The starting design is a nanobody set against the helices of the sulfurtransferase TusE from Clostridia. Every structure and effect described here comes from prediction, and none has been confirmed by experiment.

Target sequence: MLPPVEQREAIKAKAEQRGINLTEDHWRLIEVSYAYYQKHQTICTLRKLIKLSGLEKKRIYQLFPGNPIGEISQITGLPMPKEC

Starting nanobody, numbered sequentially like the target rather than by an antibody scheme: QVQLQESGGGLVQAGGSLRLSCAAAGRLDDILAMGWFRQAPGKEREFVGTMGAFLGITYYADSVKGRFIISRDNAKNTVYLQMNSLKPEDTAVYYCAASEIASRRAGDFDYWGQGTQVTVSS

Predicted starting complex, target first:
Amino acid sequence: MLPPVEQREAIKAKAEQRGINLTEDHWRLIEVSYAYYQKHQTICTLRKLIKLSGLEKKRIYQLFPGNPIGEISQITGLPMPKEC
Amino acid sequence: QVQLQESGGGLVQAGGSLRLSCAAAGRLDDILAMGWFRQAPGKEREFVGTMGAFLGITYYADSVKGRFIISRDNAKNTVYLQMNSLKPEDTAVYYCAASEIASRRAGDFDYWGQGTQVTVSS
Repeated sequence: MLPPVEQREAIKAKAEQRGINLTEDHWRLIEVSYAYYQKHQTICTLRKLIKLSGLEKKRIYQLFPGNPIGEISQITGLPMPKEC
Repeated sequence: QVQLQESGGGLVQAGGSLRLSCAAAGRLDDILAMGWFRQAPGKEREFVGTMGAFLGITYYADSVKGRFIISRDNAKNTVYLQMNSLKPEDTAVYYCAASEIASRRAGDFDYWGQGTQVTVSS
């Protein structure tokens, strides 16, 4: 388990490998996802991400085109839920 | 319910430093952000900075960036605001706030402390 600062650097490095330059809004979504996972042991759904970040669905897709939950899972290492 | 208690305010000369504390108690498990706002006489309450509850990602208003540092002590459930290179325009009542949403807007913060006065003399 990495300290928070080392965890943030690891996330940034993985995002850069995927062509994503993390902005403040990206980090807001990442923080929500990580906090949700620590409490519930599953990455949050898109609906929860919208609610807990205060960002609109459209903005979330601008930040993570295609599959926001999947992109966040890849750069954080948080496992995807098996619910579907 | 979440209760917040600020401390550490006071009078300081311009160029000086001051550290504010915000002790949190109650049901903290749903809190996603804690932060600081300030209100000068005759002005609207303004954002100073926030820290995310778990990864500790910080955001600062442009007016304080590089001078103020938010930190926390998880064992004490306390968030700090280290204010360096203080200016007379930093004079205000400083409020600690907490939110169940990861936001920087005052309207999204549900829990507030009573405020602590910071006065910076020229």

CDR2 lies across the target's helices, with F54 against target A35 and Q38, L55 against Q7, E31 and Y34, I57 against R8 and W27, and Y59 against E24. In CDR1, D30 forms a salt bridge with target K39, and L32 rests on target L52. In CDR3, A102 hydrogen-bonds through its backbone to target R28 and L52, while R104 pairs with target E24 and D25 but lies near the like-charged R28. Each mutant is compared with the parent, the best design up to that point.

What happens with L32I in CDR1 plus A102L and R104V in CDR3? The mutant ranks lower, and the parent stays. It has no reliable placement on the target, so its contacts cannot be read. A bulkier residue at 102 may crowd the backbone's approach to target R28 and L52, but reshaping residue 32 or removing the salt bridges of R104 could also be responsible.

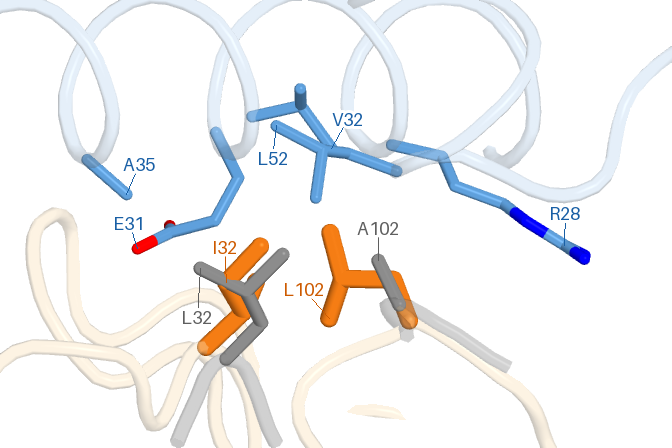
A102L and L32I near target R28, E31 and L52, with old side chains in gray, new ones in orange and target residues in blue. The close-ups each come from a single predicted structure, whose polar contacts are dashed; the discussion ignores those that don't recur across predictions.

How do F54V and I57V in CDR2 fare? They are predicted to improve binding, and this mutant becomes the parent. V54 keeps the backbone hydrogen bond to target E31 and lies against Y34 and A35, where phenylalanine met A35 and Q38. V57 retains isoleucine's contacts with target R8 and W27, although A102 stops packing against R28. Smaller side chains may seat the loop more comfortably, but neither mutation can be credited alone.

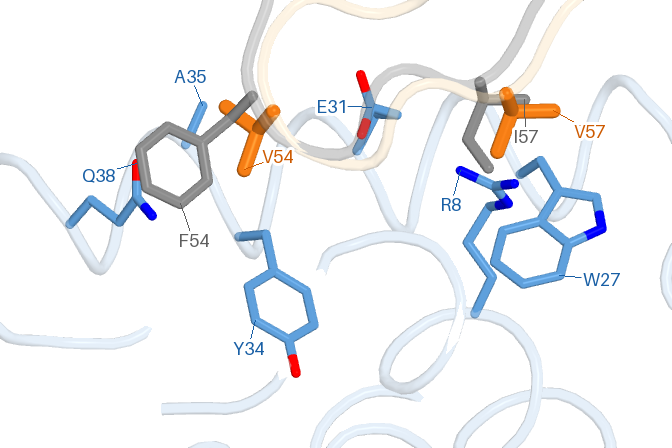
F54V and I57V with target R8, W27, E31, Y34, A35 and Q38.

What does D108Y in CDR3 do? The ranking is essentially unchanged, so the mutation is not kept. Aspartate has no lasting contact with the target, and tyrosine only grazes target G54, apparently too little to matter in this parent.

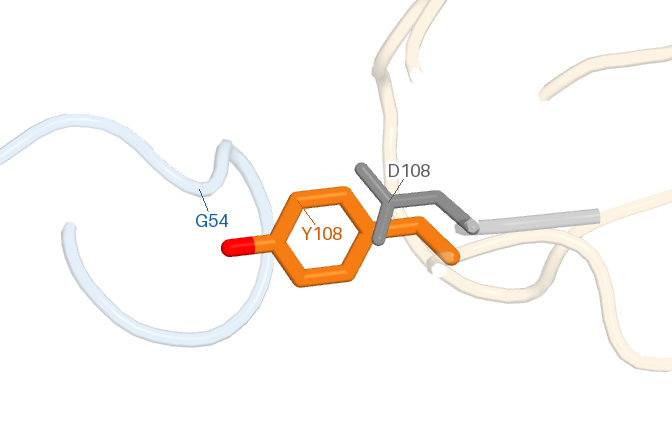
D108Y beside target G54.

What about A33F in CDR1, G56A in CDR2 and G107E in CDR3? The calculation favors them, and all are carried forward. F33 reaches lightly to target R28 and E31, where alanine had no steady contact. A56 brushes target P4, R8 and E31 without glycine's backbone hydrogen bond to R8, and residue 107 stays off the interface. V54 gains contact with target Q38, while Y59 loses a hydrogen bond to the backbone of E24. The ring may fill spare room and alanine may stiffen CDR2, though their shares cannot be separated.

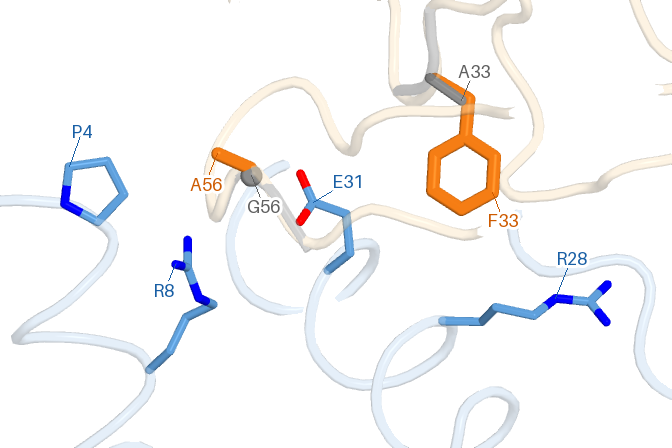
G56A and A33F with target P4, R8, R28 and E31.

How does D108Y fare in this parent? It ranks higher and is kept. Tyrosine again just skims target G54, which aspartate does not hold, but the surroundings shift: A56 makes a backbone hydrogen bond to target R8, Y59 packs against R28, and I101 against L52. The benefit therefore looks indirect, and it suggests that a mutation's effect can depend on the rest of the binder.

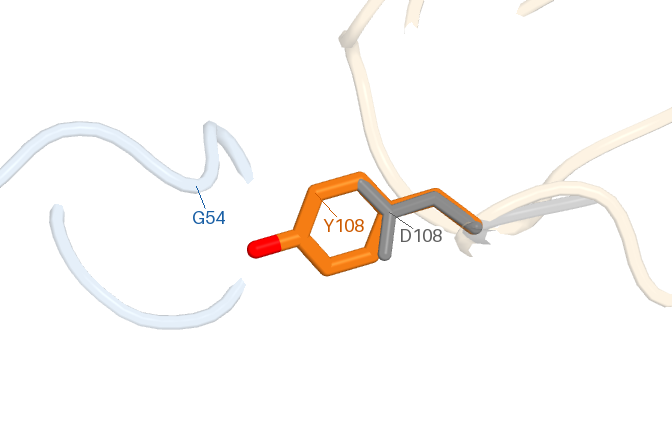
D108Y next to target G54.

What follows from L32V in CDR1 with A102M and S103W in CDR3? The mutant ranks far lower and is dropped, with no dependable pose. In the parent, L32 rests on target L52, the backbone of A102 bonds to R28 and L52, and S103 lightly touches R28 and S53. Methionine and tryptophan may be too large for so close an approach, although the shorter residue 32 could contribute.

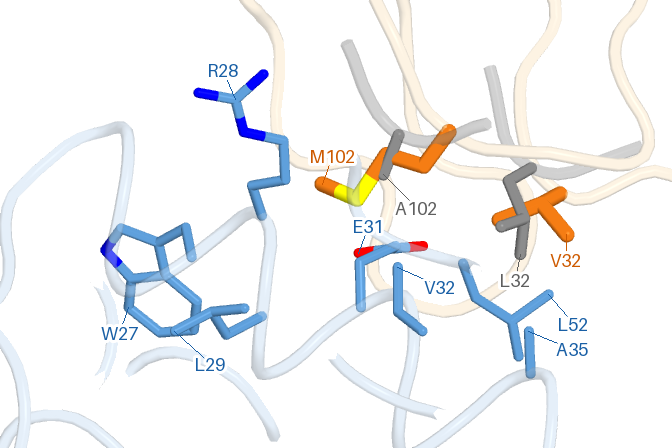
A102M and L32V near target R28, E31, A35 and L52.

And L32F in CDR1 with G52R in CDR2? The calculation strongly disfavors the pair, and the parent stands. No convincing complex emerges. Binder G52 sits just within reach of target E31, so arginine might seem a natural partner, but a glycine site may have no room for a long side chain. Phenylalanine may also fit poorly where leucine meets target L52.

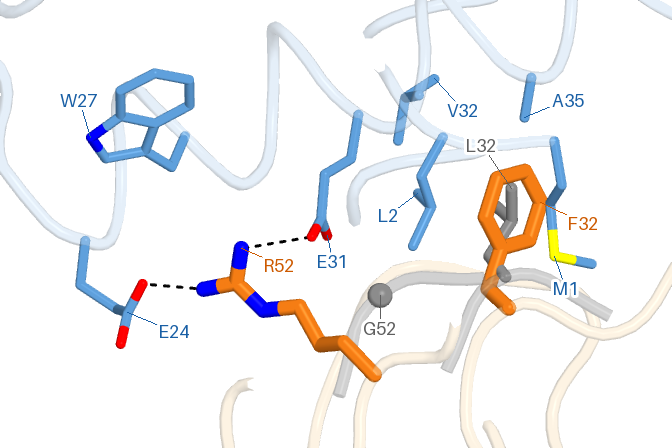
L32F and G52R near target E24, W27, E31, V32 and A35.

What is the effect of F33A in CDR1 with V54F and V57T in CDR2? They are predicted to weaken binding greatly and are discarded. A33 gives up the light contacts with target R28 and E31. F54 keeps its bond to E31 and its packing on Y34 and A35 but misses Q38. T57 holds target W27 without R8, and Y59 comes away from R28. Threonine has valine's shape with a hydroxyl replacing a methyl, so it may suit this patch less, though the two reversions could matter as much.

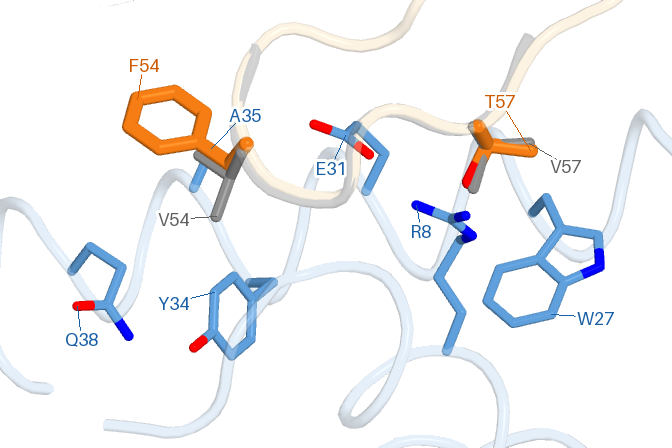
V54F and V57T with target R8, W27, E31, Y34, A35 and Q38.

Where do G52Y, V54N and Y59H, all in CDR2, leave the design? It ranks much worse, so none is retained. The model cannot place this mutant with confidence. Tyrosine adds bulk at the glycine beside target E31, asparagine puts a polar group where valine meets Y34, A35 and Q38, and histidine shrinks the ring lying on E24, W27 and R28. Any of these could unsettle the loop.

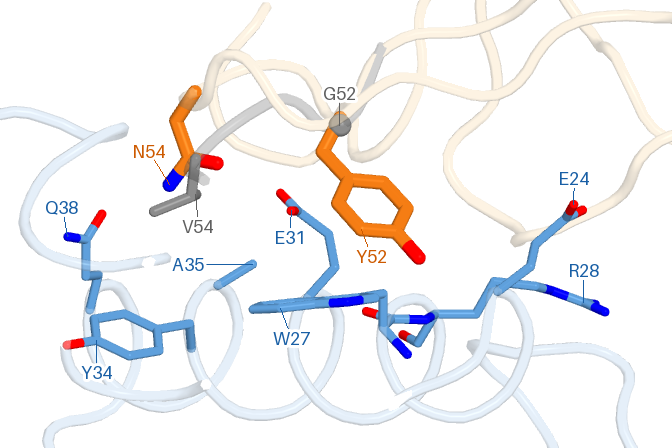
V54N and G52Y overlaid on the parent's pose, near target W27, E31, Y34, A35 and Q38.

How does CDR2 respond to L55W, V57R and Y59F? Binding is predicted to be severely impaired, and the parent remains. The mutant's position is too uncertain to reveal new contacts. In the parent, L55 nestles among target Q7, I11, I30, E31 and Y34, a space tryptophan may overfill. Arginine at 57 would bring a positive charge toward target R8, and phenylalanine at 59 removes the hydroxyl from the ring beside E24, W27 and R28. The individual costs are unknown.

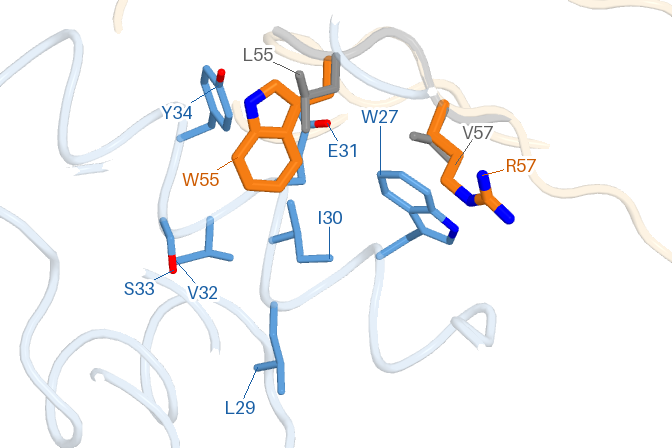
L55W and V57R overlaid on the parent's pose, near target W27, I30, E31 and Y34.

What does V54L in CDR2 do on its own? It ranks far below the parent and is set aside. Leucine keeps valine's backbone bond to target E31 and its contacts with Y34, A35 and Q38. The losses appear elsewhere, as binder L32 and I101 leave target L52, and L55 leaves I30. The longer side chain probably props the binder away from the surface, which would also fit the results with phenylalanine here.

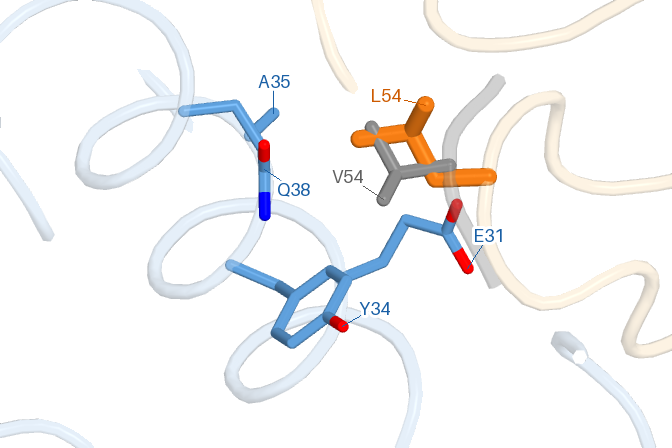
V54L with target E31, Y34, A35 and Q38.

What comes of R104L in CDR3? Predicted binding strengthens, making this the new parent. Leucine gives up arginine's salt bridge with target E24 and only brushes that residue. F33 now packs against target R28 and Y59 hydrogen-bonds to its backbone, while L32 loosens from target L52. An exposed salt bridge is often worth little, and removing a positive charge may ease the fit around R28. It also hints that losing arginine was not the main problem in the mutant containing R104V.

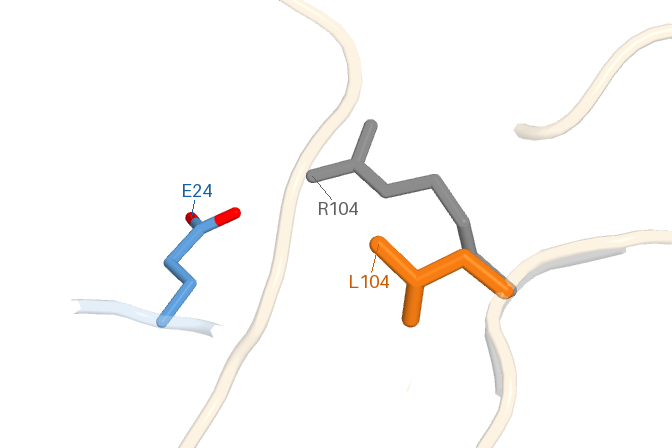
R104L beside target E24.

How do F33V in CDR1 and L55V in CDR2 compare with the parent? They are heavily disfavored by the calculation and go no further. No trustworthy pose is found. Valine is probably too short to replace either the ring on target R28 or the leucine reaching Q7, E31 and Y34, though the two effects are not separated.

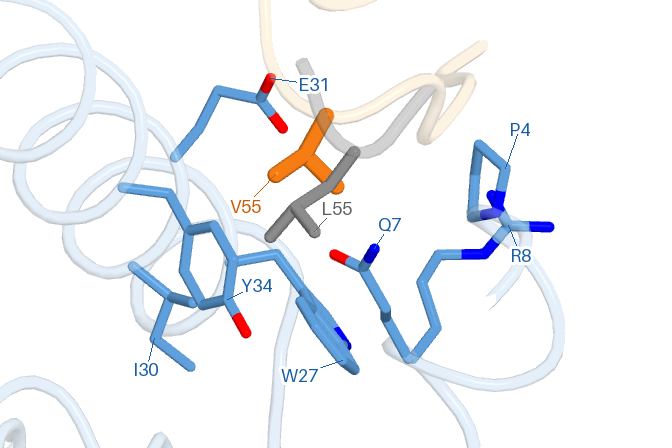
L55V overlaid on the parent's pose, near target Q7, R8, I30, E31 and Y34.

What about V57L alone in CDR2? This mutant ranks worse, and valine stays. Leucine lies against the same target residues, R8 and W27, and L55 gains packing on R8, but Y59 loses its hydrogen bond to the backbone of R28. The extra length may nudge the neighboring tyrosine out of place, in keeping with the earlier gain when isoleucine gave way to valine alongside F54V.

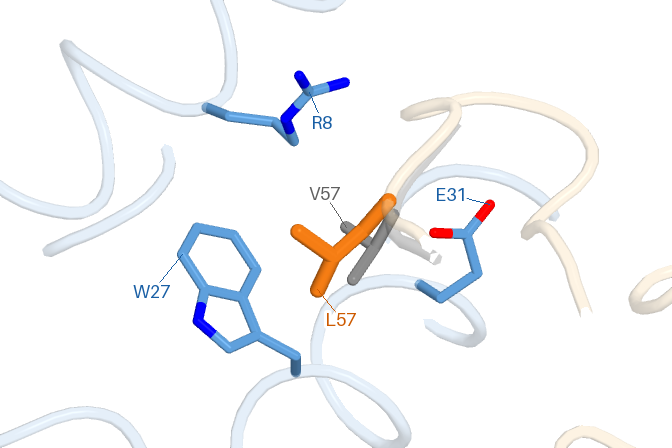
V57L with target R8, W27 and E31.

What happens when CDR3 receives R105K, A106E and F109Y? The mutant ranks higher and takes over as the parent. None of these positions has a steady target contact before or after, although F33 gains packing against target E31. A change in loop shape or overall charge is possible, but the contacts do not explain the result.

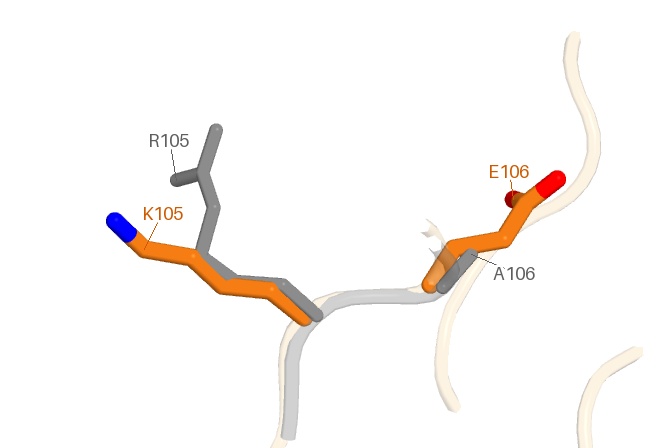
R105K and A106E, with no target residue close enough to be drawn.

How do F33W in CDR1 and S103F in CDR3 fare? The pair is predicted to impair binding sharply and is not kept. W33 holds target E31 but loses phenylalanine's contact with R28. F103 packs against R28, which serine only grazed, while A102 loses its backbone hydrogen bond to that arginine and I101 leaves target S53. The larger rings may compete for room around R28 and displace CDR3.

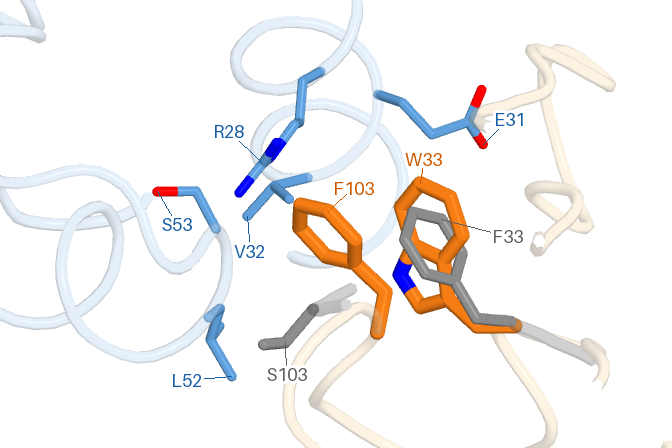
S103F and F33W with the parent overlaid on the mutant's pose, near target R28, E31, L52 and S53.

What results from L32A and F33W together in CDR1? The mutant ranks far worse, leaving the parent in place, and its docking is unresolved. Alanine would likely lose leucine's light contacts with target E31, V32, A35 and L52, and could leave the loop less supported. Tryptophan may be too large for phenylalanine's place on R28 and E31, but it is never tested alone.

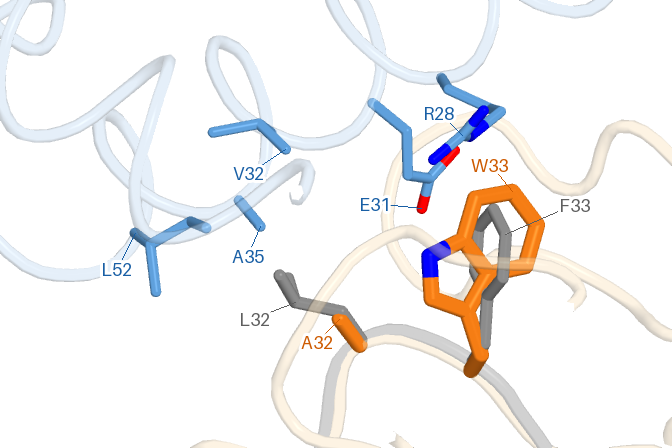
F33W and L32A overlaid on the parent's pose, near target R28, E31, V32, A35 and L52.

The best design overall carries A33F, F54V, G56A, I57V, R104L, R105K, A106E, G107E, D108Y and F109Y. It ranks far higher than the start, and its interface is predicted with confidence.

Final sequence: QVQLQESGGGLVQAGGSLRLSCAAAGRLDDILFMGWFRQAPGKEREFVGTMGAVLAVTYYADSVKGRFIISRDNAKNTVYLQMNSLKPEDTAVYYCAASEIASLKEEYYDYWGQGTQVTVSS

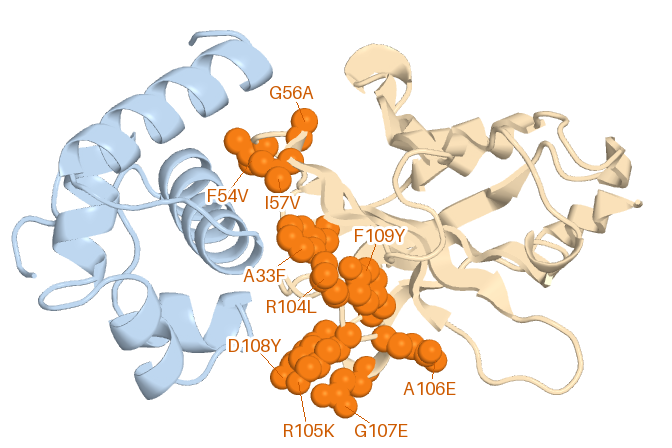
The whole final complex, with the target in pale blue, the binder in pale orange and side chains that differ from the start as orange spheres.

For this target, the predictions favor a close-fitting, largely nonpolar CDR2 whose backbone hydrogen-bonds to target E31 and R8. They favor compact valines at binder 54, against target Y34, A35 and Q38, and at 57, against R8 and W27. Leucine at 55 fills the space by target Q7, I30, E31 and Y34. Around target R28, the preferred arrangement has phenylalanine at 33, tyrosine at 59 and a small alanine at 102, whose backbone bonds to R28 and L52. Binder I101 covers target L52 and S53, and D29 and D30 pair with K39. At the edge, leucine is favored over arginine at 104, and tyrosine at 108 helps in one background but not another.

The clearest thing to avoid is lengthening valine 54 or 57, since leucine at either is disfavored on its own. The calculations also caution against bulk at binder 52, 102 and 103, polar replacements at 54 and 57, resizing F33 or L55, and replacing L32 or Y59, though that evidence comes from combined mutations.